Edits to an antibody Fv against an Actinomycetes Mtc1 family protein

Target, an Mtc1 family protein from Actinomycetes (possibly one domain of it; residues unprefixed): MAWTWRFEKSDGTETEPALTPDEFTTQGDAESWIGEFWKELLEGGAEQVTLFEDATKIYGPMSLQAD

Starting Fv (heavy chain H: and light chain L:, each numbered sequentially): VH: QVQLQESGPGLVKPSETLSLTCTVSGGSISSDYYRWGWIRQPPGKGLEWIGSIFYRGTAYYNPSLKSRVTISVDTSKNQFSLKMNSMTAADTAVYYCARAAFYESDNGDYVLNYYIDYWGQGTLVTVSS VL: QSALTQPPSVSGAPGQRVAISCTGSSASIGAHTYVHWYQQLPRTAPKLLIYGNNQRPSGVPDRFSGSQSGTSASLVITGLQPEDEADYFCQSYKFPGMTYVFGTGTKVTVL

All structures and binding outcomes here came from computed predictions of the interface, and none was measured.

1. The edit L:p.Phe95Leu was predicted to diminish binding greatly relative to the starting Fv. In CDR-L3, L:Phe95 had rested against Ile34, Val49, Met62, Ser63 and Leu64, a mostly hydrophobic patch. With leucine, the complex could not be modelled reliably, so no new contacts could be assigned. The smaller side chain probably could not fill the space occupied by the ring. The starting Fv remained the working design.

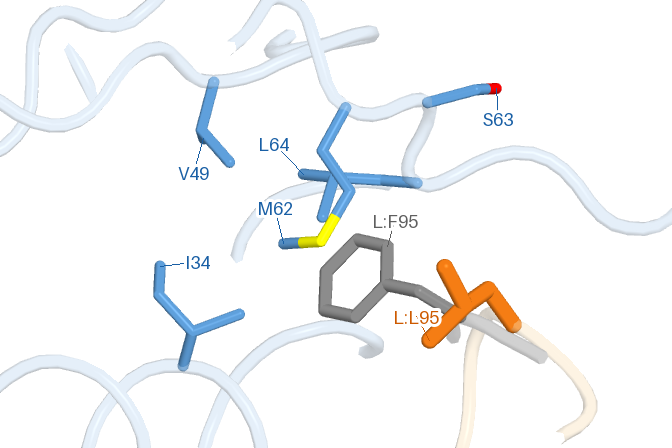
L:p.Phe95Leu is shown with the old side chain in gray, the new one in orange, and target residues Ile34, Val49, Met62, Ser63 and Leu64 in blue. The close-ups each come from a single predicted structure, whose polar contacts are dashed; the description keeps to bonds found in a majority of the models.

2. H:p.Phe102Arg + H:p.Val111Gly, both in CDR-H3, gave a large predicted gain. H:Phe102 had leaned on Tyr59, whereas H:Arg102 lay against Gln27 and formed a salt bridge with Glu31. H:Val111 and its glycine replacement only grazed the target. In CDR-H1, H:Arg35 exchanged its own bridge to Glu31 for a hydrogen bond to the Gly28 backbone, and H:Asp32 gained bonds to Thr26 and the Gly28 backbone. L:Phe95 lost contact with Val49 and Ser63. The new charge pair and reorganized polar network offered a likely explanation, although a more flexible loop may also have contributed. Both edits entered the working design.

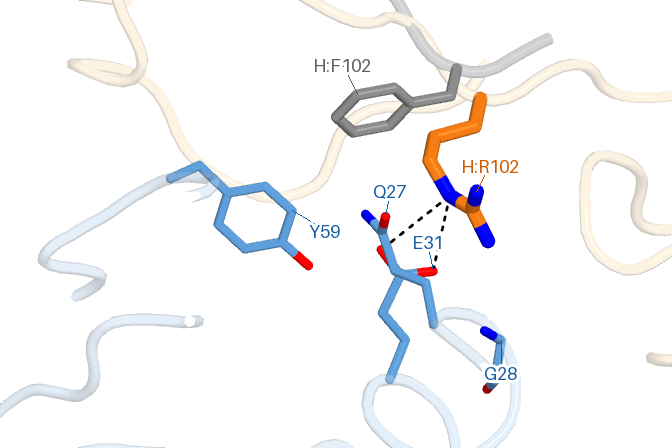
H:p.Phe102Arg is shown with target residues Gln27, Gly28, Glu31 and Tyr59.

3. With H:p.Tyr110Asp in CDR-H3, predicted affinity fell. Both residues made the same main-chain hydrogen bond with Gly60. Elsewhere, H:Asp32 gained contact with Gln27 and L:Ala27 lost contact with Asp67. These shifts did not clearly explain the result, though added negative charge may have been unfavorable near an acidic target. The edit was dropped.

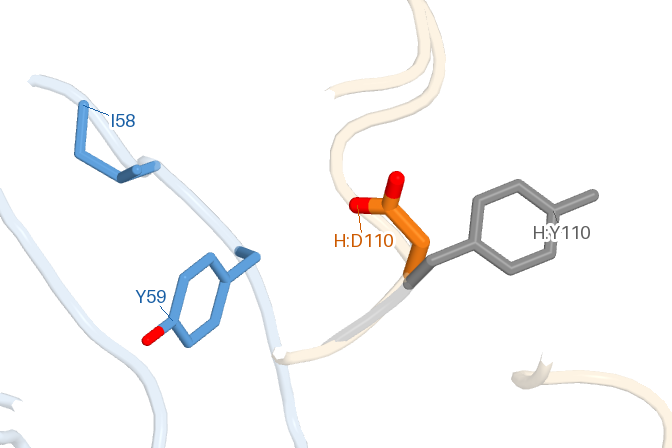
H:p.Tyr110Asp is shown beside target residues Ile58 and Tyr59.

4. The design carrying H:p.Arg56Lys + H:p.Arg102Tyr was expected to be a much weaker binder. In CDR-H2, H:Lys56 preserved the packing and salt bridge with Asp29. H:Tyr102, however, gave up Gln27 and Glu31 and settled against Tyr59, as the original phenylalanine had. H:Arg35 returned to Glu31 and lost its bond to Ser32, while H:Asp32 lost its bonds to Thr26 and Gly28. This reversal suggested that removing H:Arg102 was the main cost, although neither edit was tested alone. The working design was unchanged.

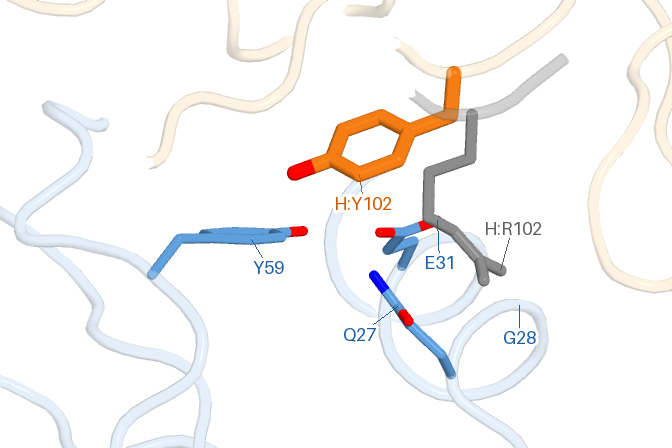
H:p.Arg102Tyr is shown with target residues Gln27, Gly28, Glu31 and Tyr59.

5. L:p.Phe95Met produced a large predicted loss. In the working design, the ring contacted Ile34, Met62 and Leu64, and methionine kept only the first two. The hydrogen bonds from H:Asp32 to Thr26 and from H:Tyr110 to Gly60 also disappeared, as did the packing of H:Leu112 against Tyr59. A flexible hydrophobic chain apparently could not seat the Fv as the rigid ring did, and phenylalanine was retained.

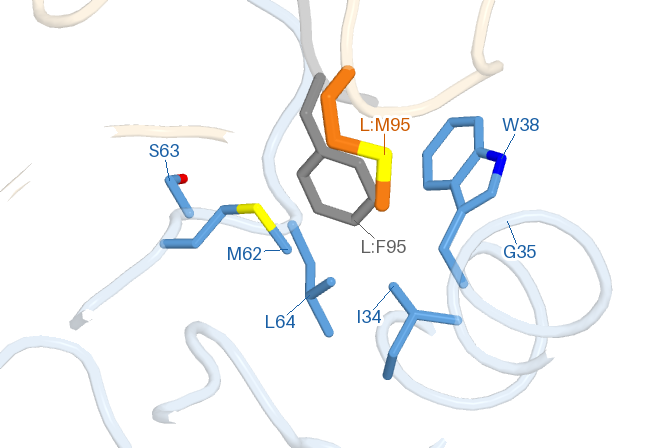
L:p.Phe95Met is shown among target residues Ile34, Gly35, Trp38, Met62, Ser63 and Leu64.

6. After L:p.Phe95Tyr, predicted affinity fell sharply. Of the three contacts made by phenylalanine, tyrosine kept only Met62. The same two heavy-chain hydrogen bonds were lost as in design 5, and L:Pro96 no longer reached Ala66. Aromatic character alone was therefore insufficient, probably because the added hydroxyl fitted poorly into a close, nonpolar site. The edit was not kept.

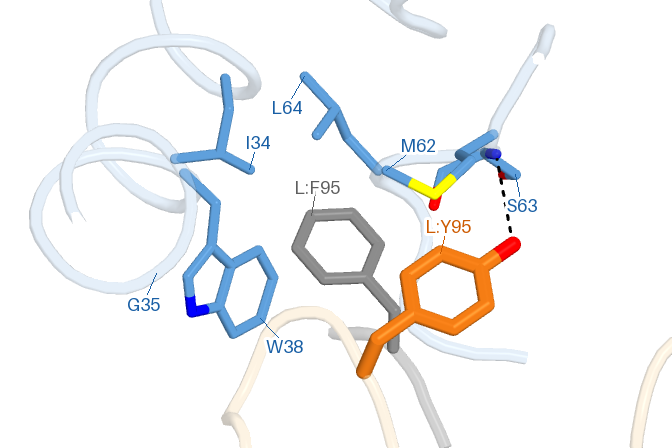
L:p.Phe95Tyr is shown among target residues Ile34, Gly35, Trp38, Met62, Ser63 and Leu64.

7. H:p.Glu104Ile + H:p.Gly108Asn, in CDR-H3, left predicted binding about the same. H:Glu104 had only brushed Gln27, and isoleucine found no consistent partner. H:Asn108 preserved the glycine's main-chain bond with Gly60 and added packing against Lys57. Both side chains seemed peripheral to the interface, and neither edit was carried forward.

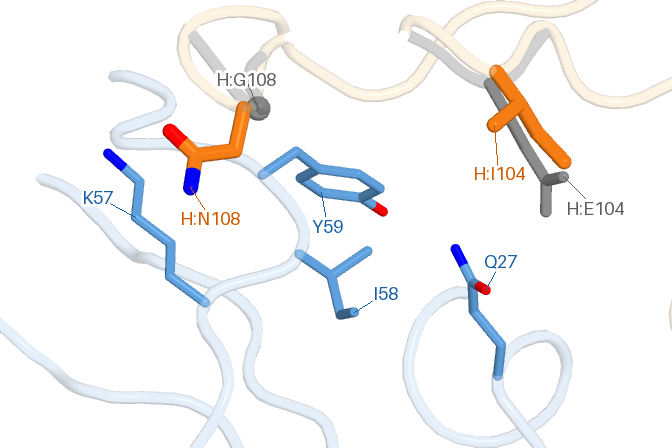
H:p.Glu104Ile + H:p.Gly108Asn is shown with target residues Gln27, Lys57, Ile58 and Tyr59.

8. H:p.Asp32Ser + H:p.Glu104Thr was predicted to diminish binding. H:Ser32 still touched Thr26 but lacked the aspartate's hydrogen bonds to that residue and to the Gly28 backbone. H:Thr104 lost the marginal contact with Gln27, while H:Arg102 added packing against Glu31. Because H:Glu104 had been replaced without evident cost in design 7, loss of the H:Asp32 carboxylate as a hydrogen-bond acceptor was the likelier cause. Both edits were discarded.

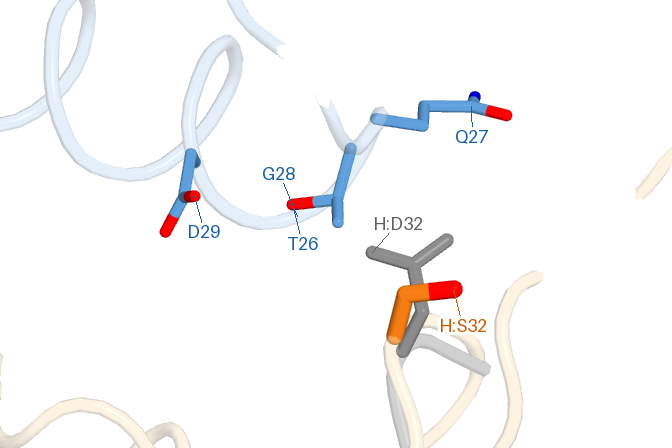
H:p.Asp32Ser is shown beside target residues Thr26, Gln27, Gly28 and Asp29.

9. For H:p.Leu112Tyr + L:p.Phe95Glu, the outcome was a large predicted loss. H:Leu112 in CDR-H3 had lain against Glu31, Tyr59 and Met62, and L:Phe95 against Ile34, Met62 and Leu64. No dependable bound arrangement emerged for the edited Fv. Placing a charge in the hydrophobic patch was plausibly costly, given the earlier replacements of L:Phe95, but any effect of the bulkier H:Tyr112 could not be separated. The working design stood.

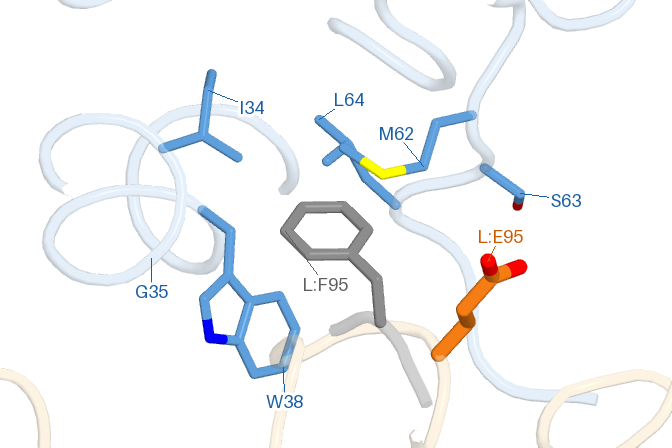
L:p.Phe95Glu is shown among target residues Ile34, Gly35, Trp38, Met62, Ser63 and Leu64.

10. H:p.Tyr114Trp, in CDR-H3, was expected to yield a weaker binder. The tyrosine had hydrogen-bonded to Glu31, which tryptophan scarcely reached. H:Arg35 switched from its bond with Ser32 to a salt bridge with Glu31, and H:Tyr110 lost its main-chain bond to Gly60. The tyrosine hydroxyl appeared to meet the carboxylate in a way the larger indole could not, and the edit was dropped.

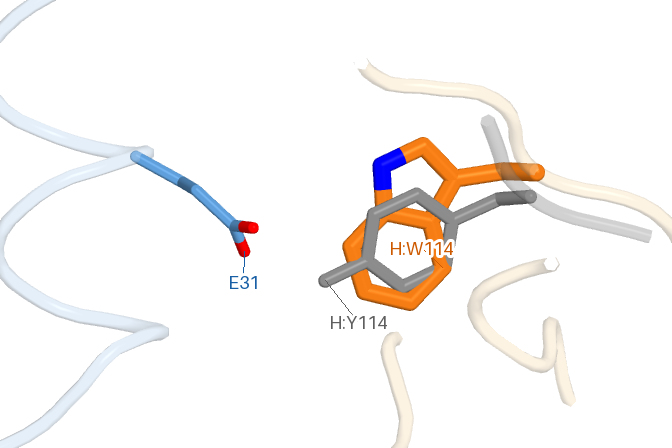
H:p.Tyr114Trp is shown with target residue Glu31.

11. With H:p.Thr58Tyr + H:p.Tyr114Asn, predicted affinity fell. In CDR-H2, H:Tyr58 kept the threonine's contact with Ser32 and extended to Glu36, while nearby H:Tyr60 gained packing against Ser32 but lost its bond to the Glu36 backbone. H:Asn114 made no stable contact, presumably being too short to reach Glu31, and the bond between H:Tyr110 and Gly60 again disappeared. The parallel with design 10 pointed to the loss of H:Tyr114, without excluding a cost from H:Tyr58. Neither edit was kept.

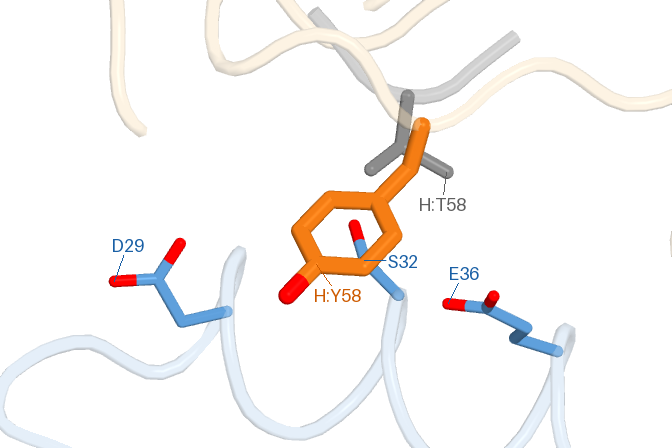
H:p.Thr58Tyr is shown beside target residues Asp29, Ser32 and Glu36.

12. L:p.Pro96Lys, in CDR-L3, was predicted to boost binding. Proline had packed against Trp38, Leu64 and Ala66. Lysine kept the first two contacts, hydrogen-bonded to the backbones of Leu64 and Gln65, and formed a salt bridge with Asp67. Its aliphatic stem seemed to replace much of the proline's packing while its amine engaged the acidic end of the target chain. Elsewhere, H:Tyr60 gained packing against Ser32 and Glu36, and H:Asp32 traded its Thr26 bond for contact with Gln27. H:Arg56 and L:Phe95 lost packing against Asp29 and Ile34, respectively. This became the working design.

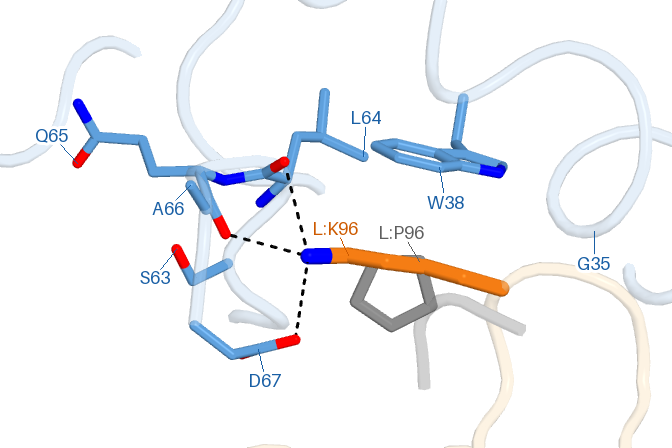
L:p.Pro96Lys is shown with target residues Gly35, Trp38 and Ser63 through Asp67.

13. H:p.Tyr110Gly + H:p.Leu112Ile made no appreciable difference to predicted affinity. Glycine lost the tyrosine's packing against Tyr59 and its main-chain bond with Gly60. H:Ile112 retained the leucine's contacts with Glu31, Tyr59 and Met62 and added Trp5 and Ile34. L:Phe95 regained Ile34, and L:Ser26 reached Asp67. The added packing may have offset the losses, or both edits may have mattered little. They were not carried forward.

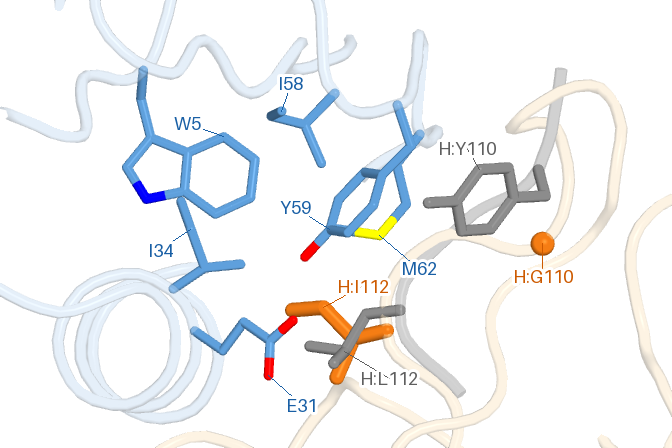
H:p.Tyr110Gly + H:p.Leu112Ile is shown with target residues Trp5, Glu31, Ile34, Ile58, Tyr59 and Met62.

14. The design with H:p.Tyr60Phe + L:p.Tyr100His was expected to be a stronger binder. H:Tyr60 had packed against Ser32 and Glu36 and hydrogen-bonded to their backbones. Phenylalanine gave up those bonds and lay along Ser32, Gly35 and Glu36, while H:Asp32 lost packing against Thr26. In CDR-L3, neither L:Tyr100 nor L:His100 engaged the target consistently. A plain ring may have fitted the helix more closely where Gly35 left its surface open, but an indirect effect of the histidine remained possible. Both edits joined the working design.

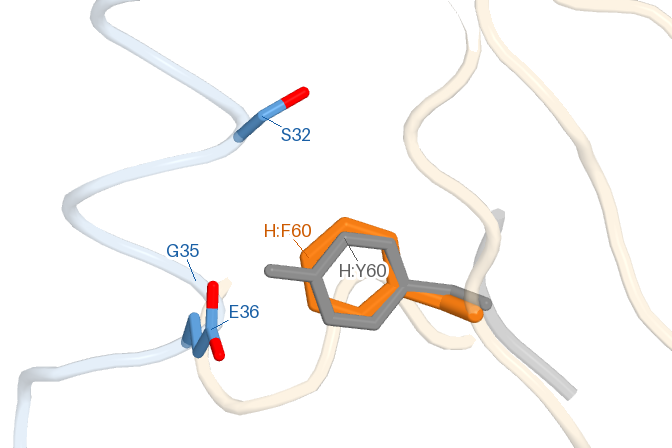
H:p.Tyr60Phe is shown beside target residues Ser32, Gly35 and Glu36.

15. H:p.Phe60Trp + H:p.Leu112Ile resulted in a predicted loss. Tryptophan kept Ser32 but no longer covered Gly35 or Glu36. H:Ile112 added Trp5 to the leucine's contacts, L:Phe95 regained Ile34, and H:Asp109 replaced H:Tyr110 in bonding to the Gly60 backbone. Since the isoleucine had been tolerated in design 13, a poor fit of the larger ring against the helix was the more probable cause. The pair was discarded.

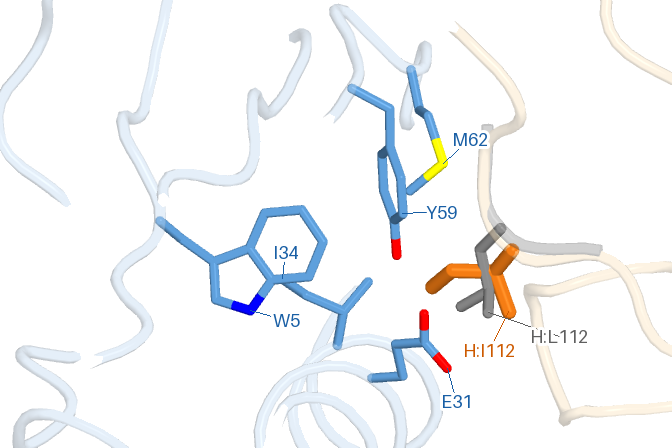
H:p.Leu112Ile is shown among target residues Trp5, Glu31, Ile34, Tyr59 and Met62.

16. Following H:p.Gly108Trp + H:p.Tyr110Gln, predicted affinity held roughly steady. Despite its size, H:Trp108 only skimmed Lys57, Tyr59 and Gly60, much as glycine had. H:Gln110 reproduced both the tyrosine's packing against Tyr59 and its main-chain bond with Gly60, suggesting that neither required an aromatic ring. The working design was unchanged.

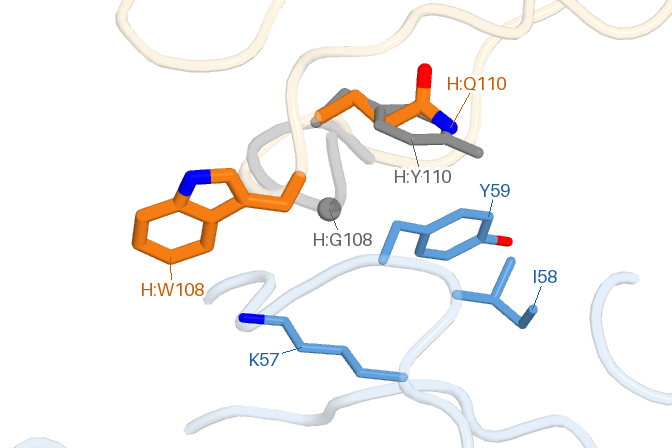
H:p.Gly108Trp + H:p.Tyr110Gln is shown with target residues Lys57, Ile58 and Tyr59.

17. H:p.Leu112Met + L:p.Ser26Val was predicted to leave binding essentially unaltered. Methionine met Glu31, Tyr59 and Met62 just as leucine had, consistent with their similar size and hydrophobicity. In CDR-L1, valine turned a glancing contact with Asp67 into packing, but a nonpolar group probably had little to offer that acidic residue. Neither edit was adopted.

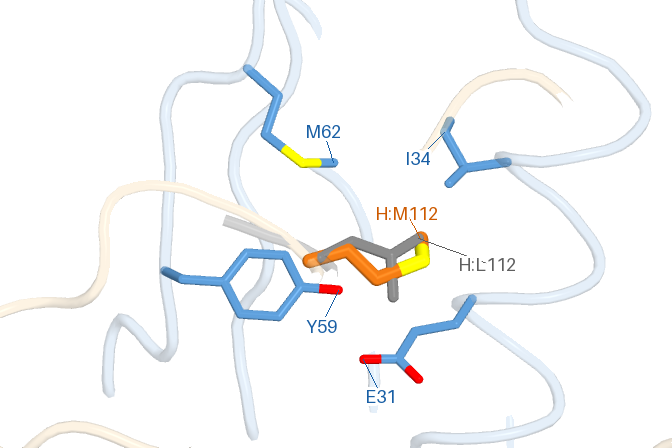
H:p.Leu112Met is shown among target residues Glu31, Ile34, Tyr59 and Met62.

Design 14 was the best overall, with a confidently modelled interface and a large predicted gain over the starting Fv. It carried H:p.Tyr60Phe + H:p.Phe102Arg + H:p.Val111Gly + L:p.Pro96Lys + L:p.Tyr100His.

Final Fv: VH: QVQLQESGPGLVKPSETLSLTCTVSGGSISSDYYRWGWIRQPPGKGLEWIGSIFYRGTAFYNPSLKSRVTISVDTSKNQFSLKMNSMTAADTAVYYCARAARYESDNGDYGLNYYIDYWGQGTLVTVSS VL: QSALTQPPSVSGAPGQRVAISCTGSSASIGAHTYVHWYQQLPRTAPKLLIYGNNQRPSGVPDRFSGSQSGTSASLVITGLQPEDEADYFCQSYKFKGMTHVFGTGTKVTVL

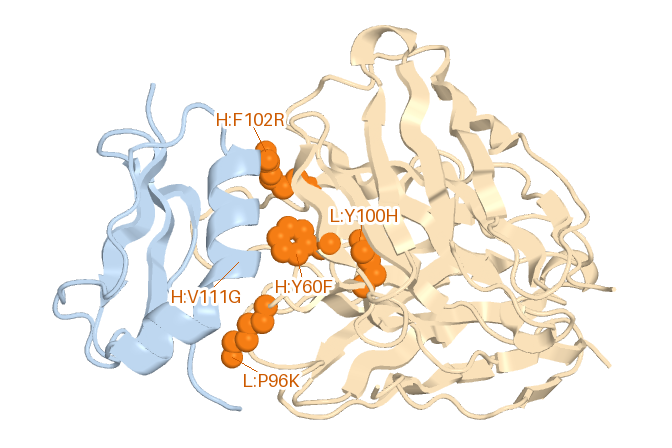
The whole final complex is shown with the target in pale blue, the binder in pale orange, and side chains that differ from the start as orange spheres.

Against this target, the predictions favored a light chain that placed L:Phe95 on the hydrophobic patch around Met62 and Leu64. Leucine, methionine and tyrosine each caused a large predicted loss there. Beside it, L:Lys96 was preferred to proline, packing against Trp38 and Leu64 and bonding to the Leu64 and Gln65 backbones. Its salt bridge to Asp67 did not persist in the final model.

On the heavy chain, the predictions favored polar partners for the stretch from Gln27 to Ser32. These were the cationic H:Arg102 and the hydroxyl of H:Tyr114 at Glu31, a positive residue such as H:Arg56 at Asp29, and hydrogen bonds involving H:Asp32 and H:Arg35. The plain ring of H:Phe60 suited the helix at Gly35. Among these heavy-chain residues, only H:Tyr114 was tested by a lone edit, so the other preferences were inferred from paired edits or contacts.

Medium-sized hydrophobic side chains appeared interchangeable at H:Leu112, and H:Glu104 and H:Gly108 tolerated change without predicted benefit. Besides any tested replacement of L:Phe95 or H:Tyr114, the predictions argued against aspartate in place of H:Tyr110 and, less directly, against an aromatic residue in place of H:Arg102, serine in place of H:Asp32, or tryptophan in place of H:Phe60.